The target is TerW, a tellurium resistance protein from Enterobacterales, and the binder is a 66-residue helical minibinder.

Target sequence: MQLSTRQERVFMLANILGTGKPVAATYIINELGCSEPTLTRVLKELRSTYDAEIKYSKSLHAYHMVQPGQLDKKTLRRMAQALVSNVRFKEEETVSRVFLDKEKKKAVSLSLRMSILRKIDTLARLKDMTRSEAVEMLIGKCADELIRASSSSQK

Starting binder: QEEEEEEEELRRIFFERLIEFYREFGSARIARMLLRLYYINGGNAEFAIELLRDVIEEFRRRRQQQ

A model of the two together, with the target as the first chain:
């Protein structure tokens, strides 16, 4: 379930090439967010671990999986599902780390205009979270930017 | 012709289901990854719908076990 960065790139590249069409090397590098040496290592893993035959066209500057080996449609879909599960795992790990690293929660009483409270409650309902979690989400999305801007103005 | 209409309908279904997923579970990062996988698979709506179905089942299963 949890994937290393290298494993993520291997699974991503498998899905990119799994269409059976030539794919530009520049597109692949951009999609994987990697260097050419890293791409070479990822290609080597597909060739060695999955028996995929992948050719490079100098004229097209493109890679083409001409034989999938073990990368059949079922395997590619499982790889895609693993990529999605890894995103969820990282999200849950971040939330769990926030719970473990979070300071003690303190109850705070605030007087808010009803129009503001209605927006908070609407967000909480739409996201299936508590009012407190909705406030924390809103603060997390925008407070750092506002703090930065205010600090710069005082200098 | 009919193939183009079927593919367009499948694409509409995928995006509709992706929006429903986001409304139910609220994860923008997962919705983005699902969309990304749709595009890197050549805009294959059938693949993306099947993937999304599996993801929704997994998310609902986890919710029921809590």
């Amino acid at each position: 379930m949890q994937l290393s960065t290298r494993q993520e790139r291997v699974f991503m590249l498998a899905n990119i090439l799994g269409t059976g069409k030539p794919v530009a090397a520049t597109y692949i590098i951009n999609e994987l967010g990697c260097s050419e040496p890293t791409l070479t290592r990822v290609l080597k893993e597909l060739r060695s671990t999955y028996d995929a035959e992948i050719k490079y066209s100098k004229s097209l500057h493109a890679y083409h999986m001409v034989q999938p080996g073990q990368l059949d449609k079922k395997t590619l879909r499982r790889m895609a599902q693993a990529l999605v599960s890894n995103v969820r795992f990282k999200e849950e790990e971040t939330v769990s780390r926030v719970f473990l690293d979070k300071e003690k929660k303190k109850a705070v009483s605030l007087s808010l205009r009803m129009s503001i409270l209605r927006k908070i409650d609407t967000l909480a309902r739409l996201k299936d979270m508590t009012r407190s979690e909705a406030v924390e989400m809103l603060i997390g999305k925008c407070a750092d930017e506002l703090i930065r801007a205010s600090s710069s103005s005082q200098k | 012709q009919e193939e183009e209409e079927e593919e367009e309908e499948l694409r509409r279904i995928f995006f509709e289901r992706l929006i429903e997923f986001y409304r139910e579970f609220g994860s923008a990062r997962i919705a983005r990854m699902l969309l990304r996988l749709y595009y890197i698979n050549g805009g294959n709506a059938e693949f993306a719908i099947e993937l999304l179905r599996d993801v929704i089942e997994e998310f609902r299963r986890r919710r029921q076990q809590q």

The site on TerW is mostly helical. It joins Met12, Asn15, Ile16 and Glu31 to a stretch from Lys73 to Glu92, where nonpolar Ala80, Leu83, Val84 and Val87 lie between Arg77 and Arg88. The binder meets it with its second and third helices.

All structures and changes in binding here are predictions, and none has been measured. Every substitution is made in the binder, and each trial is compared with the current lead, initially the starting design.

Problem 1. Should arginine 36 to lysine, leucine 37 to valine and phenylalanine 47 to tyrosine together be considered a gain-of-binding variant?

Solution. No, predicted binding falls sharply. In the lead, Arg36 lies against target Met12 and holds Glu31 by a salt bridge and a backbone hydrogen bond. Leu37 covers target Ala80, and Phe47 rests on Arg77 and Ala80. The variant cannot be placed reliably, and no single substitution can yet be blamed.

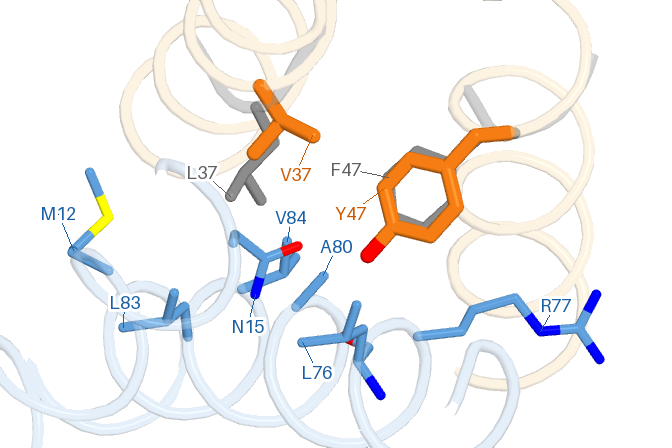
Phenylalanine 47 to tyrosine and leucine 37 to valine, overlaid on the earlier pose near target Arg77 and Ala80, with old side chains gray, new ones orange and target residues blue. In every panel, a dashed line is a polar contact in that particular model; only those that persist from model to model count as bonds in the text.

Problem 2. What do methionine 33 to valine and glutamate 58 to glutamine do to the interaction?

Solution. They are predicted to loosen it greatly, leaving no dependable pose. Met33, in the second helix, reaches target Val84 and Val87, whereas Glu58 has no steady partner. A short, branched valine may fail to span that gap, though the substitutions are not tested apart.

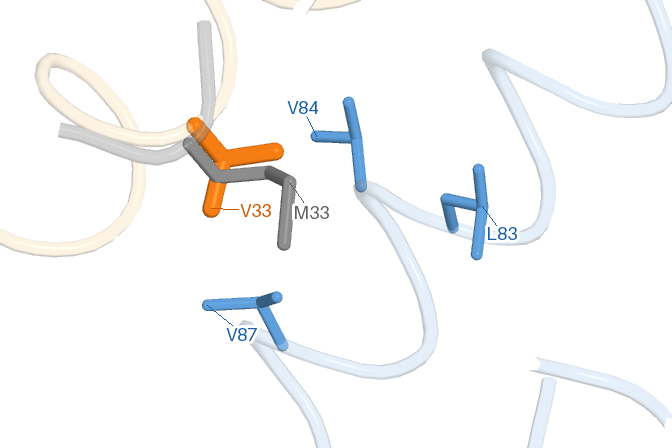
Methionine 33 to valine beside target Leu83, Val84 and Val87.

Problem 3. Tag the predicted binding of leucine 37 to glutamine as better, worse or tie.

Solution. Worse, by a wide margin, and the binder's placement becomes uncertain. Leucine offers target Ala80 a purely nonpolar surface. Glutamine is similar in size, but its amide would probably be buried without good hydrogen-bond partners.

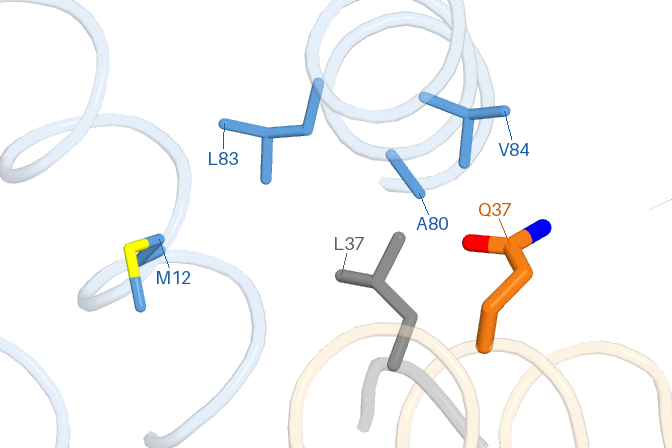
Leucine 37 to glutamine near target Met12, Ala80 and Leu83.

Problem 4. True or false: with isoleucine 40 to lysine, the binder no longer binds as well as the current lead.

Solution. True, it is predicted to bind far less well, with no settled arrangement. Ile40, late in the second helix, nestles among target Met12, Asn15 and Ile16. Lysine likely pays heavily for bringing a charge into this largely nonpolar patch.

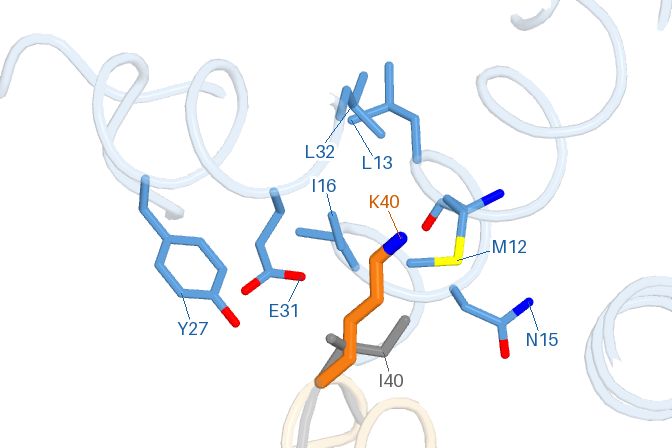
Isoleucine 40 to lysine, overlaid on the earlier pose near target Met12, Asn15 and Ile16.

Problem 5. Before ordering a variant with leucine 34 to valine, isoleucine 40 to methionine and valine 55 to arginine, should one expect better or worse binding?

Solution. Worse; predicted binding drops. Positions 34 and 55 both keep contact with target Val84. Arg55 adds a hydrogen bond to target Ser85 but sits near the like-charged Arg88. Met40 trades target Asn15 for Glu31, binder Arg36 leaves Met12, and binder Asp54 gains a hydrogen bond to Gln81. The new bonds evidently do not cover the costs, whichever substitution imposes them.

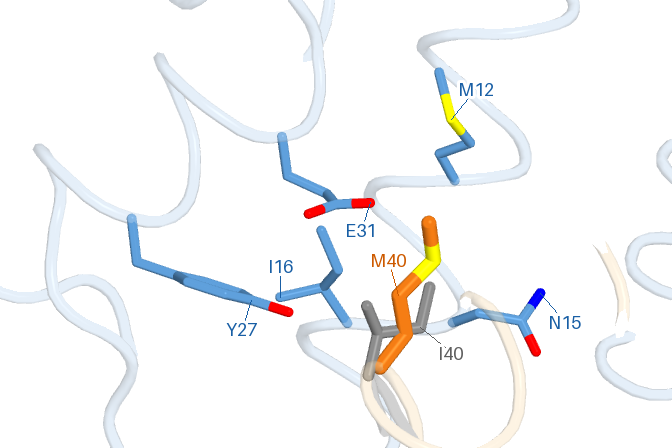
Isoleucine 40 to methionine among target Met12, Asn15, Ile16 and Glu31.

Problem 6. Would arginine 29 to glutamine with leucine 37 to phenylalanine help or hurt?

Solution. The pair is predicted to hurt badly. Gln29 only grazes target Glu91, which Arg29 lay against. Phe37 extends beyond target Ala80 to Met12, Asn15 and Leu83, but binder Ile40 and Asn41 lose Asn15, and Met33 loses Val87. The ring may wedge its neighbors away, although position 29 could share the blame.

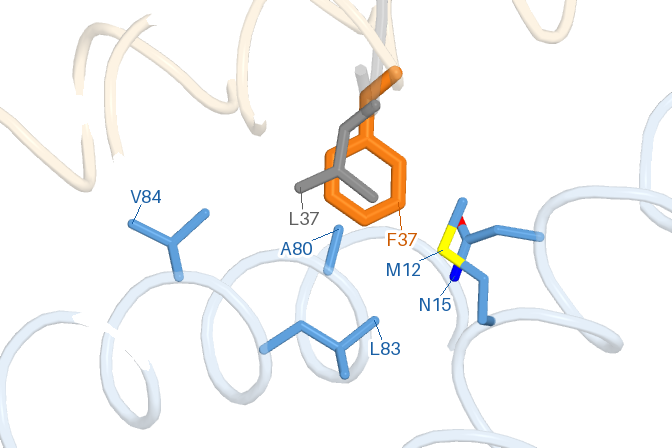
Leucine 37 to phenylalanine among target Met12, Asn15, Ala80 and Leu83.

Problem 7. Do tyrosine 22 to tryptophan, asparagine 41 to lysine and glycine 42 to tyrosine make a gain-of-binding variant?

Solution. No, a large loss is predicted, and no trustworthy complex emerges. Tyr22, in the first helix, has no lasting target contact. Asn41 hydrogen-bonds to target Asn15, and Gly42, in a loop, brushes Thr19. Losing that bond or crowding the turn could each be responsible.

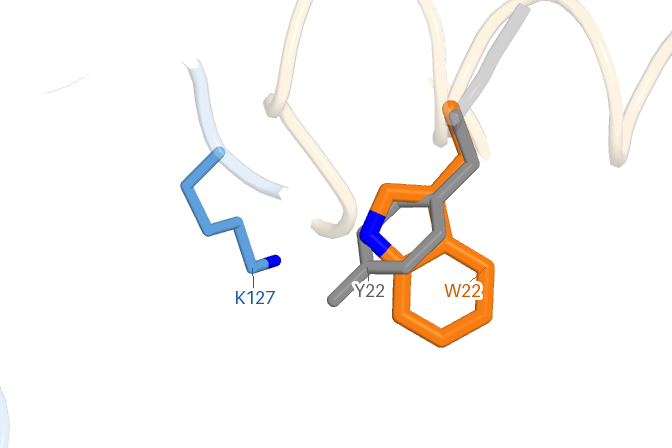
Tyrosine 22 to tryptophan, overlaid on the earlier pose, with target Lys127.

Problem 8. Say what leucine 37 to valine alone does to the interaction.

Solution. It loosens the predicted interaction severely, and the pose is unresolved. Valine is nonpolar but shorter and less suited to a helix, so it probably leaves a gap over target Ala80. With glutamine and phenylalanine also faring poorly, position 37 seems to need leucine's shape as well as its chemistry.

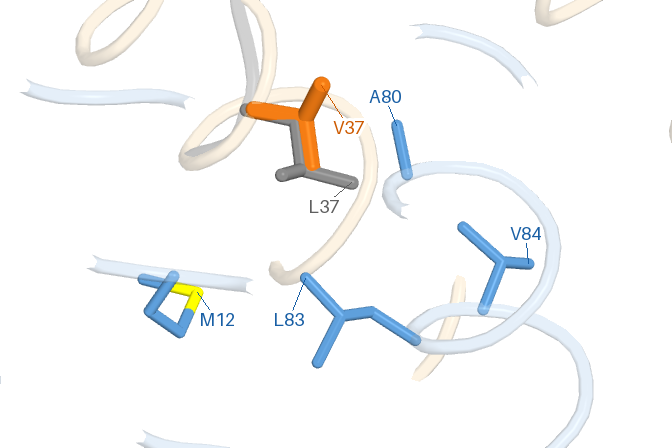
Leucine 37 to valine, overlaid on the earlier pose near target Ala80, Leu83 and Val84.

Problem 9. Better, worse or tie: leucine 51 to proline, valine 55 to leucine and arginine 62 to tyrosine?

Solution. Much worse in prediction, with no clear docking position. These third-helix residues normally meet the target at Ala80 and Gln81, at Val84, and at Arg88, respectively. Proline in mid-helix is the natural suspect, since it breaks backbone hydrogen bonding, but it is not isolated.

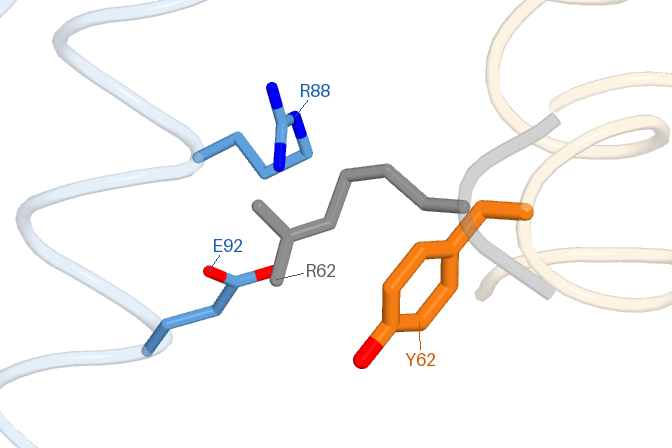
Arginine 62 to tyrosine, overlaid on the earlier pose near target Arg88 and Glu92.

Problem 10. True or false: tyrosine 22 to histidine, leucine 51 to lysine and phenylalanine 59 to leucine leave the binder weaker than the current lead.

Solution. True, predicted binding is far weaker and the geometry unreliable. Lys51 would put a charge against target Ala80, near positive Arg77, while Leu59 removes the ring resting on Arg88. His22 might disturb the binder's own fold. Both variants altering Leu51 fare badly, which suggests, without proving, that it matters.

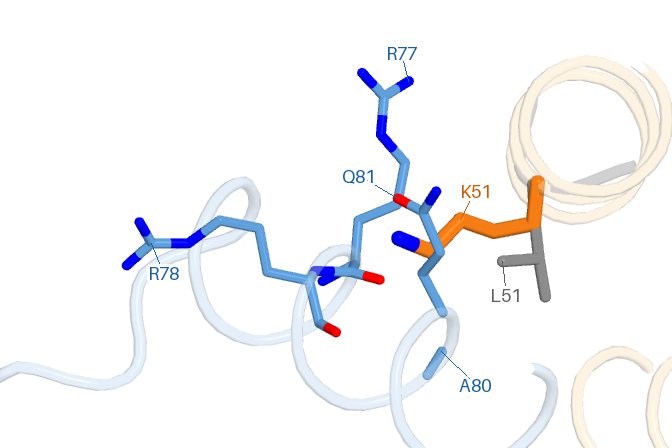
Leucine 51 to lysine, overlaid on the earlier pose near target Arg77, Ala80 and Gln81.

Problem 11. Would someone ordering arginine 62 to glutamine get a better or worse binder?

Solution. Neither; predicted binding is about the same. Arg62, near the end of the third helix, presses against target Arg88 despite their like charges. Glutamine replaces this with a hydrogen bond. That looks favorable, but perhaps it only offsets the lost packing.

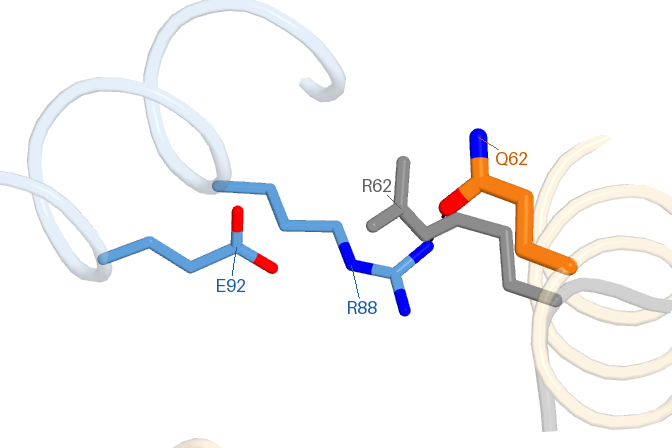
Arginine 62 to glutamine beside target Arg88 and Glu92.

Problem 12. Would glutamate 50 to proline and aspartate 54 to threonine help or hurt the interaction?

Solution. Neither, really, according to the prediction. Both acids form salt bridges with target Arg77, and both bridges go. Pro50 just skims Arg77, Thr54 skims Gln81, and binder Phe47 picks up target Leu76. The bridges seem dispensable, perhaps because water competes for them.

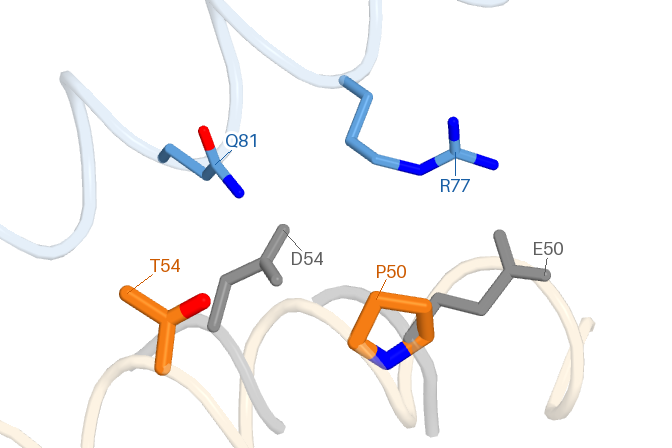
Glutamate 50 to proline and aspartate 54 to threonine near target Arg77 and Gln81.

Problem 13. Is phenylalanine 59 to histidine a gain-of-binding substitution?

Solution. No, the predicted effect is neutral. Phenylalanine lies against target Arg88, which the smaller, more polar histidine hardly reaches. This contact apparently contributes little in the present design.

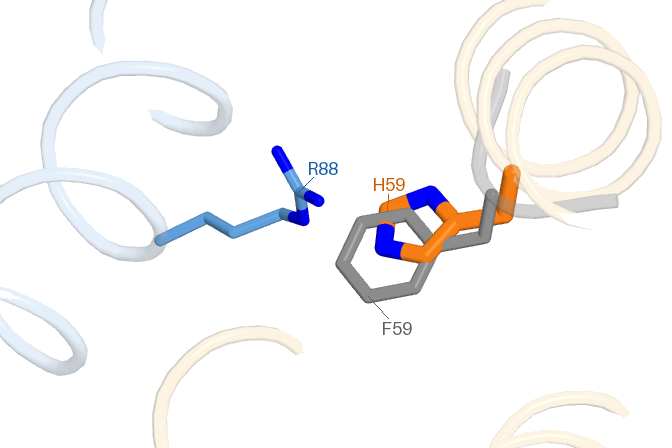
Phenylalanine 59 to histidine beside target Arg88.

Problem 14. What does phenylalanine 47 to tyrosine alone do to the interaction?

Solution. It is predicted to loosen it drastically, and the binder finds no convincing position. Phe47 fits against target Arg77 and Ala80. Tyrosine adds only a hydroxyl, so the ring's tip probably has neither spare room nor a polar partner. Either this or valine 37 suffices for a loss like that of the first trial.

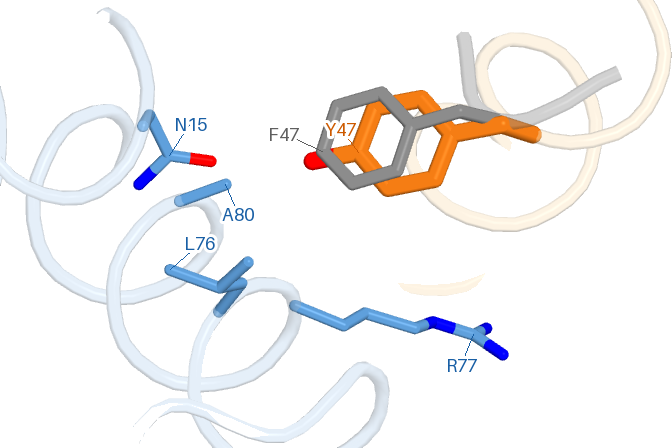
Phenylalanine 47 to tyrosine, overlaid on the earlier pose near target Leu76, Arg77 and Ala80.

Problem 15. Tag methionine 33 to leucine with glutamate 50 to alanine as better, worse or tie.

Solution. Better in prediction, and this becomes the current lead. Leu33 keeps target Val84 and Val87 and adds Leu83. Ala50 gives up the salt bridge but still touches target Arg77. Binder Phe47 shifts from target Ala80 to Leu76, Arg29 gains Val87, and Arg62 no longer rests on Arg88. Leucine may fill the nonpolar patch better, and alanine favors a helix, but the credit cannot be divided.

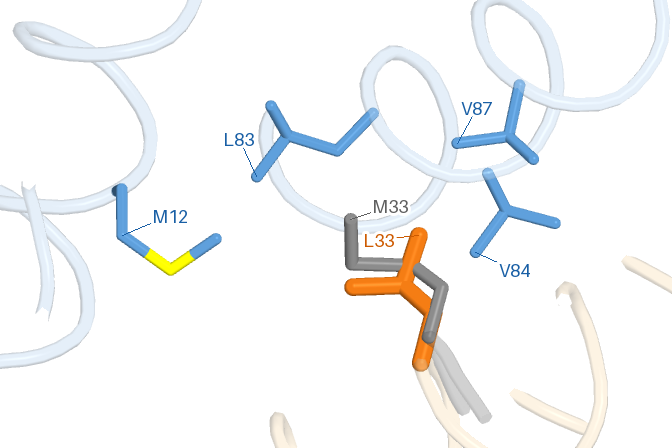
Methionine 33 to leucine against target Leu83, Val84 and Val87.

Problem 16. True or false: with arginine 62 to alanine, the binder no longer binds as well as the current lead.

Solution. False; it is predicted to bind better, and the substitution is kept. In this lead, Arg62 brings target Arg88 only a nearby positive charge. Alanine removes it, making little contact itself, and binder Glu58 forms a salt bridge with Arg88. Glutamine also removed the charge, without benefit, so the gain may depend on clearing space or on the changed lead.

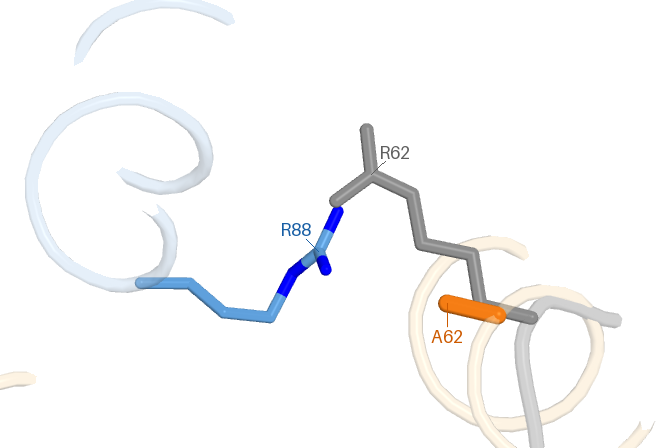
Arginine 62 to alanine beside target Arg88.

Problem 17. A possible order combines arginine 36 to leucine, asparagine 41 to aspartate and phenylalanine 59 to leucine. Does it bind better or worse than the current lead?

Solution. Far worse, by prediction, and no reliable pose remains. Leucine cannot reproduce Arg36's bonds to target Glu31. Aspartate puts a charge where Asn41 hydrogen-bonds to target Asn15, and Leu59 removes a ring that now touches Val84 as well as Arg88. Their separate costs are unknown.

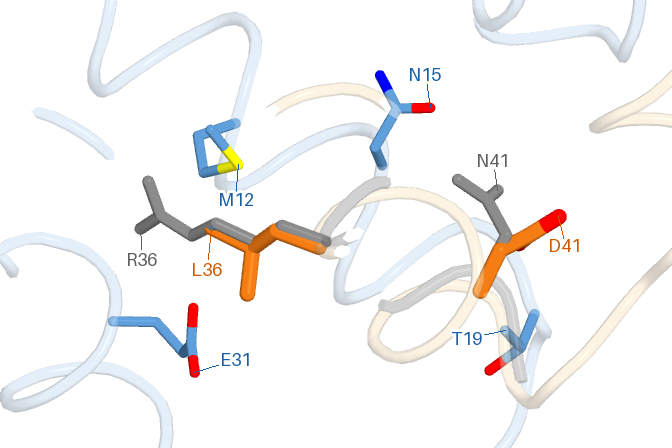
Arginine 36 to leucine and asparagine 41 to aspartate, overlaid on the earlier pose near target Met12, Asn15 and Glu31.

Problem 18. Would phenylalanine 59 to tryptophan help or hurt?

Solution. It hurts predicted binding greatly. Tryptophan stays against target Arg88 but loses Val84. The larger ring may lack room to settle in these surroundings, though the contacts hardly explain so large a drop.

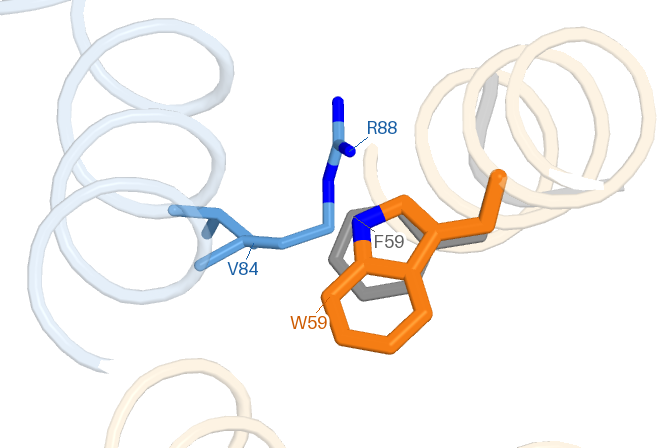
Phenylalanine 59 to tryptophan near target Val84 and Arg88.

Problem 19. Should glutamate 6 to arginine, isoleucine 30 to alanine and phenylalanine 59 to tryptophan together be considered a gain-of-binding variant?

Solution. Yes, it gains predicted binding and becomes the current lead. Position 6, in the first helix, has no steady target contact before or after. Ile30 lay against target Val87 and Arg88, whereas Ala30 only brushes Val84 and Val87. Trp59 now meets both Val84 and Arg88, binder Val55 gains Gln81, and Arg29 loses Val87. Since tryptophan alone does poorly, its companions matter. Plausibly, shrinking residue 30 makes room for the ring, though a role for Arg6 is not excluded.

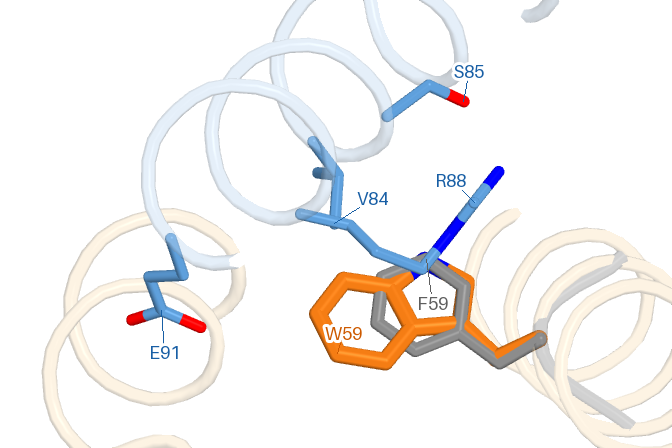
Phenylalanine 59 to tryptophan near target Val84, Ser85, Arg88 and Glu91, with the earlier binder overlaid on the variant's pose.

This last lead is the best design overall, with a confidently modelled interface and far better predicted binding than the start. It carries Arg6, Ala30, Leu33, Ala50, Trp59 and Ala62.

Final binder: QEEEEREEELRRIFFERLIEFYREFGSARAARLLLRLYYINGGNAEFAIALLRDVIEEWRRARQQQ

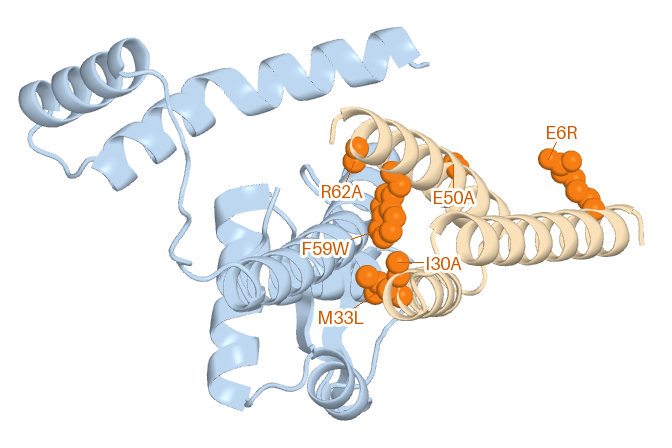
The final complex, with the target pale blue, the binder pale orange and side chains that differ from the start as orange spheres.

Against TerW, the predictions favor a closely fitted nonpolar center. Binder Leu37 covers target Ala80, Ile40 meets Asn15 and Ile16, and Phe47 lies against Leu76 and Arg77. Single substitutions at these three positions, whether they add polarity or shorten the side chain, are very costly. Leu33, Leu34, Leu51 and Val55 extend the surface along target Ala80 to Val84, although the evidence for them comes only from combined changes.

Around that center, the favored designs keep binder Arg36 paired with target Glu31 and Asn41 with Asn15, while the salt bridges to Arg77 appear optional. Near target Arg88, the predictions favor an acid at binder position 58, a small uncharged residue at 62, and tryptophan at 59 only with its accompanying changes, most plausibly alanine at 30. They disfavor buried charges or polar groups, proline at 51 in the combination tried, and added bulk with no room made for it.